# Designing a minibinder for bacterial 50S ribosomal protein L30

Target, L30: MANTKKKSAAKNAGASKKLKVTLTHSRYGRKPGHALCVKGLGLRRVRDAVVVEAQPAILGMINQVAYLVRVEEV

Starting binder, 94 residues: SPERREAIGELYDQIDILIDAFDENPDERFERILRDADAVGISAEEVLRMMQTVANGLDAEEREEFIRELRAAIEAGGPNAADFRRLLRRILAQ

The site on L30 consists mostly of two loop segments, Thr24 to Arg30 and Arg44 to Val46, flanked by the strand residues Leu23 and Arg47. It is rich in arginine, with an exposed aromatic ring at Tyr28. The binder meets it with helices 1, 3 and 4 and the loop after helix 3.

All structures here are computed, and every verdict on binding comes from a prediction of the interface, not a measurement. Each trial mutates the running best, initially the starting binder, and is compared with it.

## Helix 1 and the target loops

Trial 1 is Asp13Phe. The binder's Asp13 hydrogen-bonds to the target's His25 and Ser26 backbone, rests against His25, and forms a salt bridge with Arg30. The predicted effect is negative, and the complex cannot be modelled reliably. Phenylalanine offers neither charge nor hydrogen bonding, so it probably leaves this polar patch unsatisfied.

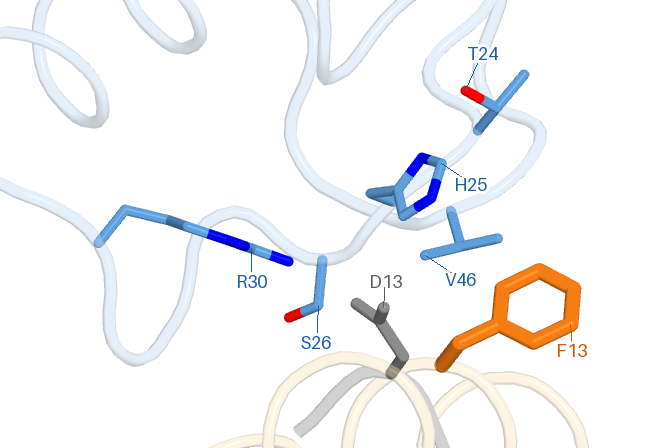
Asp13Phe near target His25, Ser26 and Arg30, with the old side chain gray, the new one orange and target residues blue. In every panel, a dashed line is a polar contact in that particular model; a bond that most other predictions lack is treated as absent in the text.

Trial 2 makes Arg5Gln, at a binder residue that only grazes the target's Gly29. The mutation is predicted to be tolerated, with no real change, and is not kept. Gln5 hydrogen-bonds to the Gly29 backbone, but this peripheral bond seems to add little.

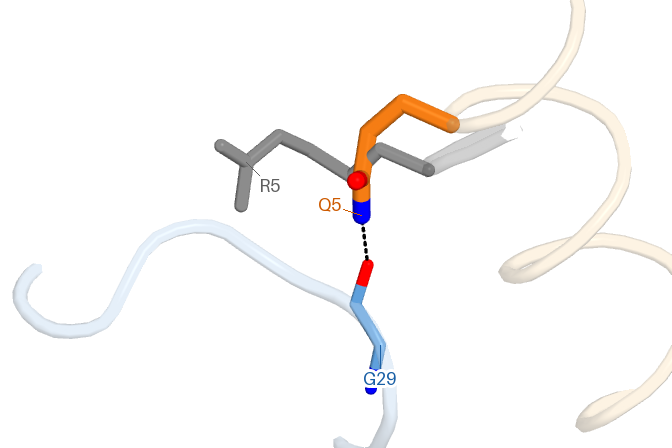
Arg5Gln beside target Gly29.

Trial 3 combines Asp20Tyr and Gly57Leu. The binder's Asp20 pairs with target Arg45, while Gly57 lies just within reach of Arg27, Tyr28 and Arg44. The result is expected to be a weaker binder, with no trustworthy pose. The lost salt bridge or crowding at position 57 could be responsible.

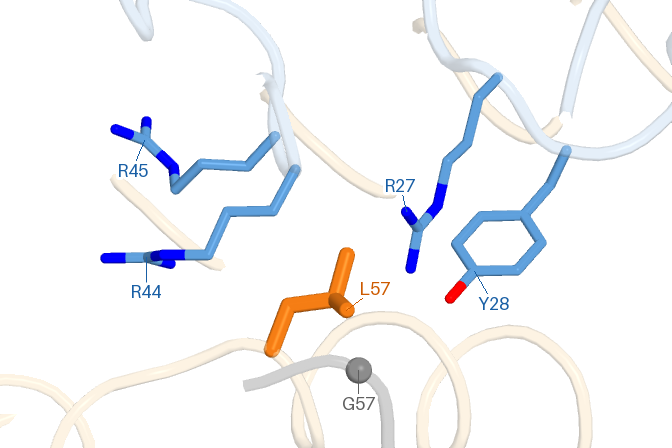
Gly57Leu among target Arg27, Tyr28, Arg44 and Arg45.

In trial 4, Tyr12Leu replaces the binder ring that lies against target Tyr28 and Gly29. This is predicted to be damaging, and the binder's placement becomes uncertain. Leucine is also hydrophobic, so what matters may be the flat ring, which can lie close over a glycine backbone.

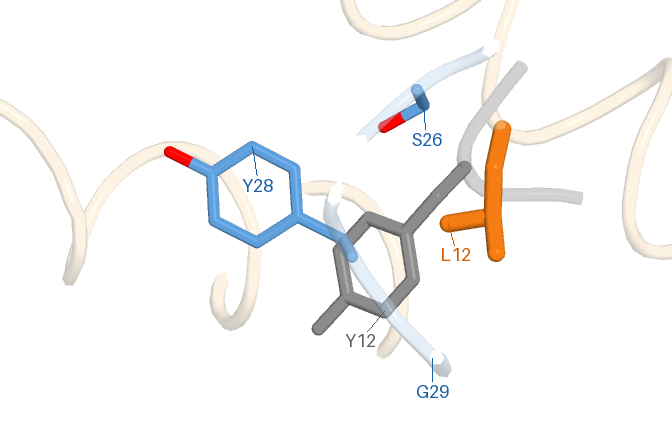
Tyr12Leu near target Tyr28 and Gly29.

## The Arg44 and Arg45 edge

Trial 5 pairs Tyr12Gly with Glu62Gln. Tyr12 covers target Tyr28 and Gly29, and the binder's Glu62 forms salt bridges with Arg44 and Arg45. The predicted effect is negative, and no dependable pose emerges. Glycine removes the ring and glutamine removes the charge, so either could be to blame.

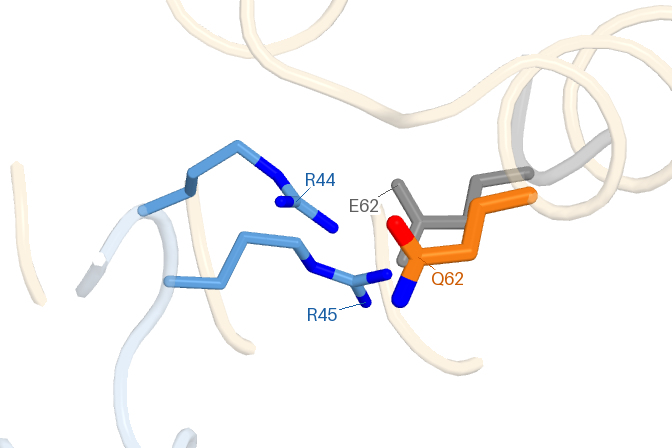
Glu62Gln facing target Arg44 and Arg45.

Trial 6 brings Gly57Asn, Leu58Glu and Asp59Tyr. Gly57 skims the target's Arg27, Tyr28 and Arg44, Leu58 leans on Arg45, and Asp59 brushes Arg44. A weaker binder is expected, and the model cannot settle on a complex. Glutamate might seem a natural partner for Arg45, but arginine also has a hydrocarbon stem, which leucine may suit better. The trial does not separate the three mutations.

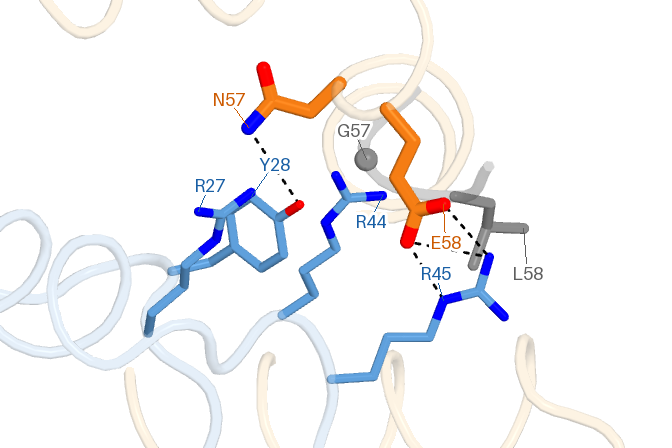
Gly57Asn and Leu58Glu near target Tyr28, Arg44 and Arg45.

Trial 7 introduces Asp13Glu, Leu58Ile and Glu62Pro. Asp13 engages target His25, Ser26 and Arg30, Leu58 touches Arg45, and Glu62 bridges Arg44 and Arg45. The set is predicted to be damaging, again without a reliable pose. Proline is an obvious suspect, since it removes a charge and can disrupt helix 4, but even the two conservative swaps change reach or shape.

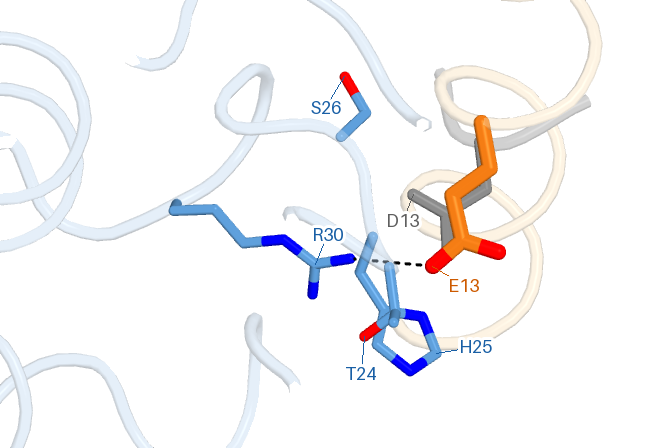
Asp13Glu near target His25, Ser26 and Arg30.

## Helix 2 and the helix 1 face

Trial 8 is Val40Ala, in binder helix 2, where valine has no lasting contact with L30. The predicted effect is positive, and this becomes the running best. Ala40 also stays off the target, but binder Asp16 now nestles against Ser26 and Arg45, and Ile17 against Val46. The smaller side chain may let the helices settle differently, though the link is indirect.

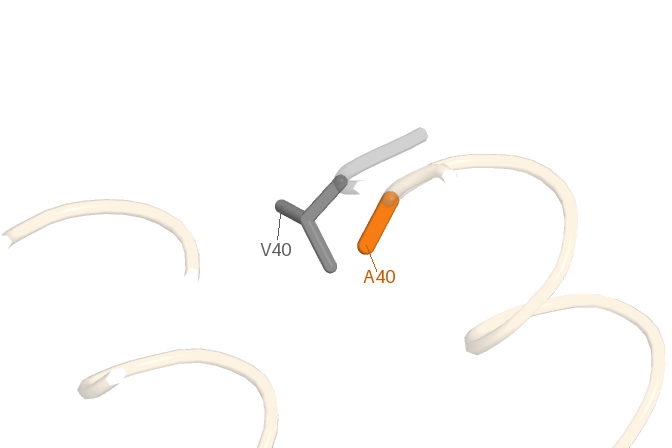
Val40Ala, with no target residue close enough to draw.

Trial 9 adds Arg5Gln, Ile17Tyr and Glu64Arg. Ile17 rests on target Val46, while Arg5 and Glu64 make no consistent contact in this background. The design is expected to be a much stronger binder, and all three mutations carry forward.

Tyr17 hydrogen-bonds to the target's Thr24 backbone and spreads across Thr24, Val46 and Arg47. Gln5 grazes Gly29, and Arg64 stays clear. Elsewhere, binder Asp20 reaches Val46 and the Gly57 backbone bonds to Arg44, while Asp16 and Ile19 ease off Arg45 and Asp16 loses a bond to the Val46 backbone. Tyrosine's broad ring and hydroxyl offer a plausible explanation, but its share of the gain is not isolated.

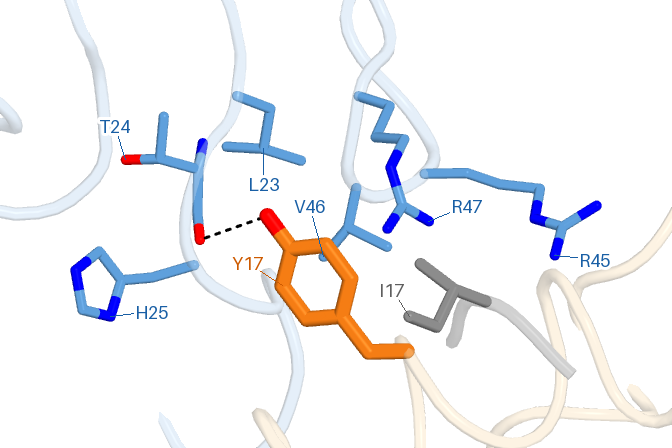
Ile17Tyr beside target Thr24, Val46 and Arg47.

Trial 10 makes Gln5Arg and Asp13Ser. Gln5 sits lightly against target Gly29, and Asp13 holds His25, Ser26 and Arg30. The predicted effect is strongly negative. Arg5 brushes Gly29 and Lys31, and Ser13 keeps only the bond to the Ser26 backbone. Binder Asp16 leaves Ser26 for the Val46 backbone, and Asp20 slips off Val46. Since swapping arginine and glutamine at position 5 matters little in trial 2, losing Asp13's salt bridge and His25 contacts is the likelier cause.

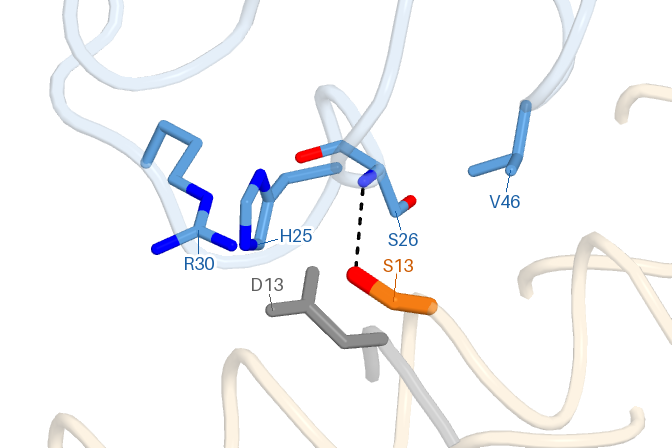
Asp13Ser near target His25, Ser26 and Arg30.

Trial 11 combines Gly9Ser, Tyr12His and Tyr17Trp. Gly9 just reaches target Arg30, Tyr12 covers Tyr28 and Gly29, and Tyr17 spans Thr24, Val46 and Arg47. Together they are predicted to be very damaging, leaving no credible pose. Histidine is smaller than tyrosine and tryptophan lacks its hydroxyl, so aromatic character alone may not suffice. Serine could also crowd Arg30.

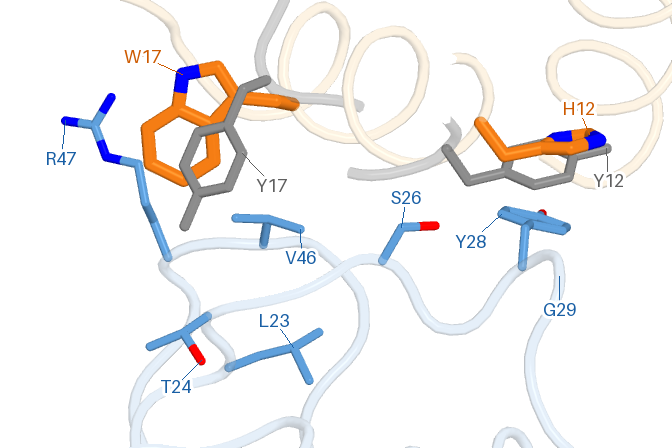
Tyr17Trp and Tyr12His near target Thr24, Tyr28, Gly29, Val46 and Arg47.

Trial 12 couples Val54Tyr with Glu62Gln. The binder's Val54 sits against target Tyr28, and Glu62 pairs with Arg44 and Arg45. A far weaker binder is expected, and its position cannot be assigned with confidence. Tyrosine may be too large for the space beside Tyr28, and neutral glutamine cannot keep the salt bridges.

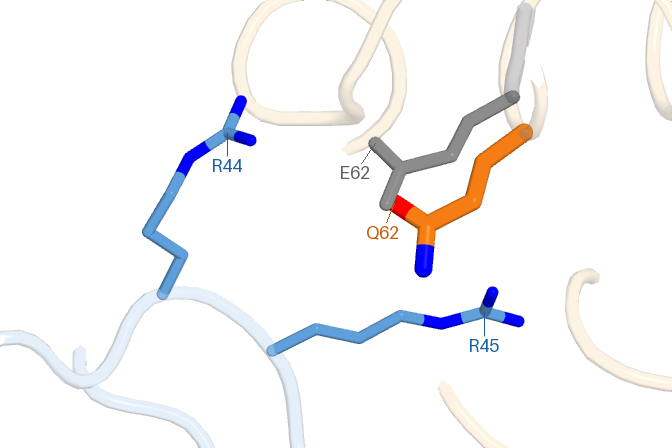
Glu62Gln beside target Arg44 and Arg45.

## Helix 5 and the rim of the interface

Trial 13 is Ala82Pro, in binder helix 5, with no regular target contact. The predicted effect is large and negative. Pro82 does not engage L30 either, yet binder Tyr17 leaves Thr24 and Val46 and hydrogen-bonds to Arg47, while Asp16 picks up Arg45 and the Val46 backbone. Proline may distort the helix and shift the binding face from a distance.

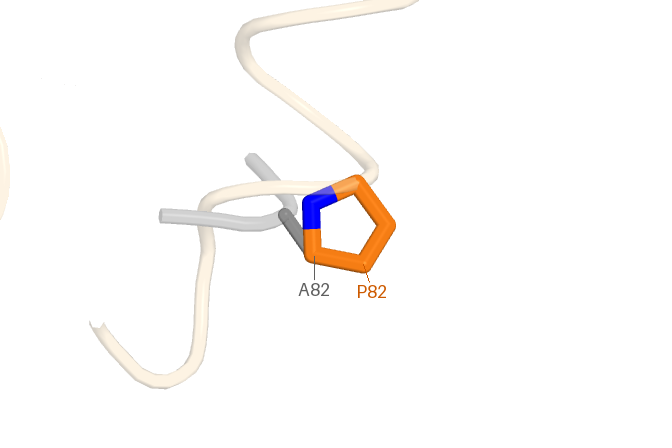
Ala82Pro, with no target residue near enough to show.

Trial 14 makes Gln5Asn and Tyr12Asn. Gln5 skims target Gly29, and Tyr12 lies over Tyr28 and Gly29. The pair is predicted to be severely damaging, and the modelled pose is unreliable. Losing the ring is the likelier cause, in line with trial 4, though position 5 may contribute.

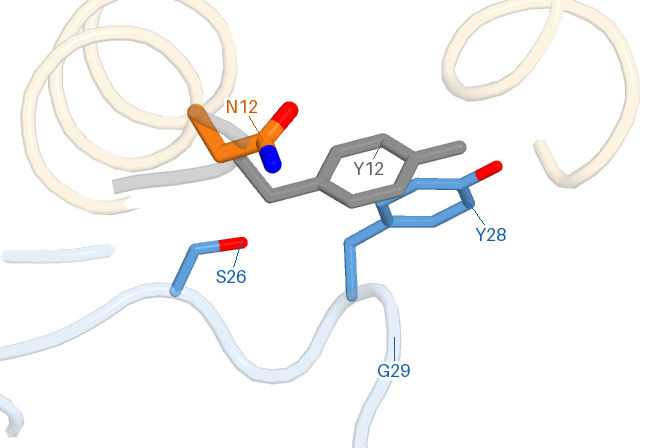
Tyr12Asn near target Tyr28 and Gly29.

Trial 15 tests Glu10Arg in helix 1 and Arg90Leu in helix 5, neither of which has a persistent contact with the target. They are predicted to be advantageous, and both join the running best. The new side chains also stay off L30, so contacts do not explain the gain.

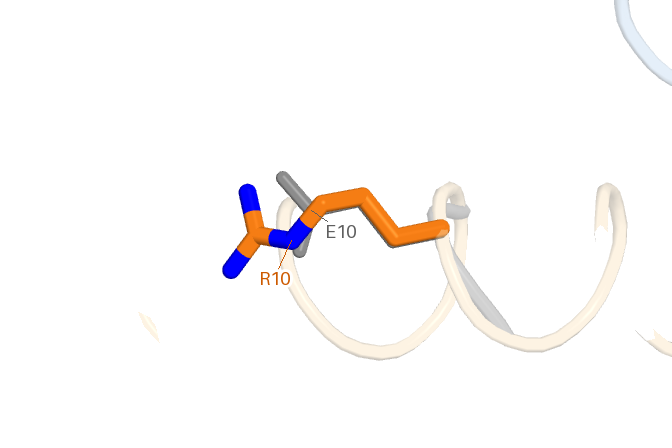
Glu10Arg, with no target residue within drawing range.

Trial 16 brings Arg32Gln, Glu69Leu and Asp83His, at binder positions with no stable hold on L30. The predicted effect is neutral, and the running best stays. The replacements make no lasting contact either, which probably explains the indifference.

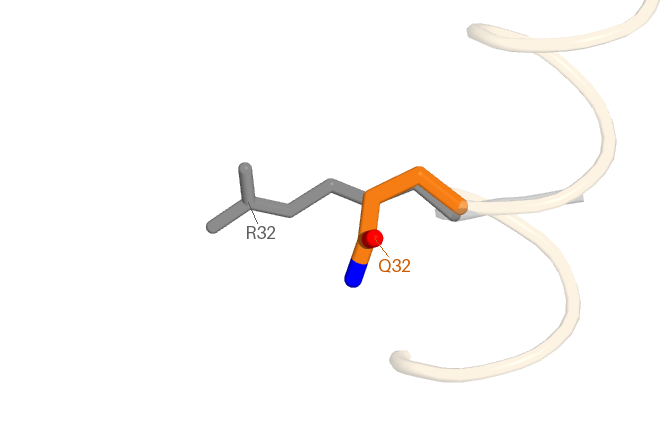
Arg32Gln, with no target residue close enough to appear.

Trial 17 reverses a charge with Arg89Asp, at a helix 5 position off the interface. It is predicted to be tolerated without benefit and is not kept. Asp89 finds no target partner, suggesting that extra negative charge does little unless it is placed against the target's arginines.

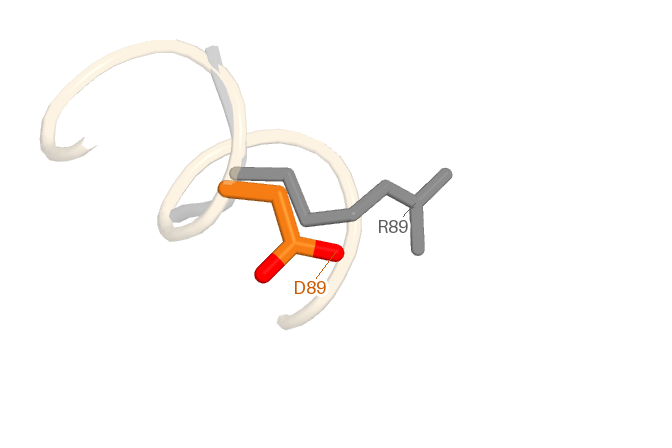
Arg89Asp, with no target residue near enough to draw.

In trial 18, Ile19Val trims a binder side chain that only brushes target Arg45. Predicted binding is about the same, so Ile19 stays. Valine keeps the glancing contact, and the missing methyl group seems unimportant.

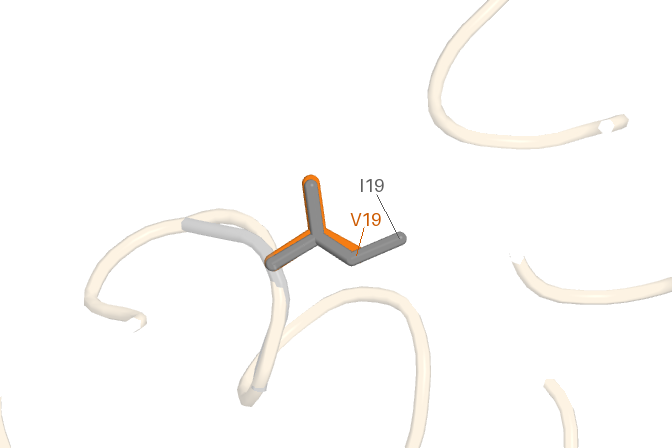
Ile19Val, with no target residue close enough to show.

Trial 19 combines Ile19Val, Arg32Gln and Arg89Asp, of which only Ile19 reaches the target, lightly, at Arg45. The predicted effect is again neutral, and none is adopted. Val19 still grazes Arg45 and the others remain uninvolved, so there seems to be no small gain to add up.

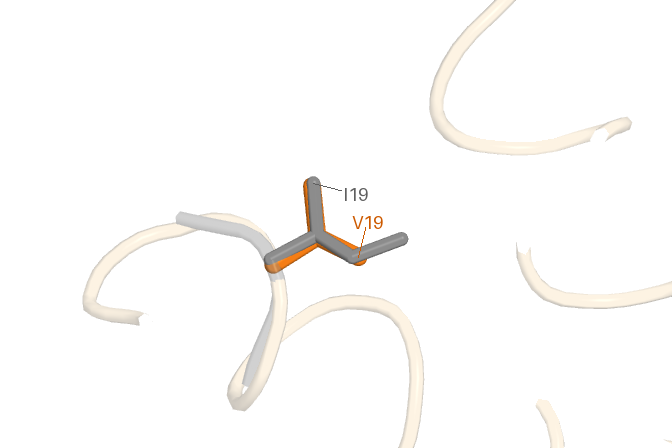
Ile19Val from the triple mutant, with no target residue in drawing range.

## The resulting complex

The overall best is the design from trial 15, carrying Arg5Gln, Glu10Arg, Ile17Tyr, Val40Ala, Glu64Arg and Arg90Leu. It has a confidently modelled interface and is expected to be a much stronger binder than the starting design.

Final binder: SPERQEAIGRLYDQIDYLIDAFDENPDERFERILRDADAAGISAEEVLRMMQTVANGLDAEERREFIRELRAAIEAGGPNAADFRRLLRLILAQ

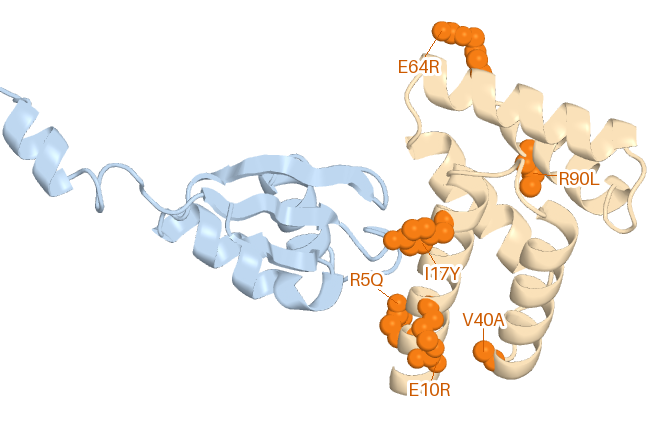
The whole final complex, with the target pale blue, the binder pale orange and side chains that differ from the start as orange spheres.

## What L30 wants from a binder

The predictions favor acidic side chains placed directly against the target's arginines. Binder Asp13 meets Arg30 along with His25 and Ser26, Asp20 meets Arg45 and Arg47, Asp59 meets Arg44, and Glu62 meets Arg44 and Arg45. Asp16 adds a hydrogen bond to Ser26. Among these, only Asp13 is tested by a single mutation.

They also favor tyrosine at binder position 12, over target Tyr28 and Gly29, and at 17, reaching the Thr24 backbone across Val46 and Arg47. The best model keeps compact Thr53 and Val54 against Tyr28, Leu58 along Arg45, and glycine at 57 with its backbone bonded to Arg44.

The predictions argue against removing the Asp13 charge, replacing Tyr12 or putting proline at 82. On the weaker evidence of combined mutations, they also discourage bulk at 54 or 57 and loss of the acid at 20 or 62. Positions off the interface often tolerate change, but some shift predicted binding in either direction, so the fold behind the contact residues deserves attention too.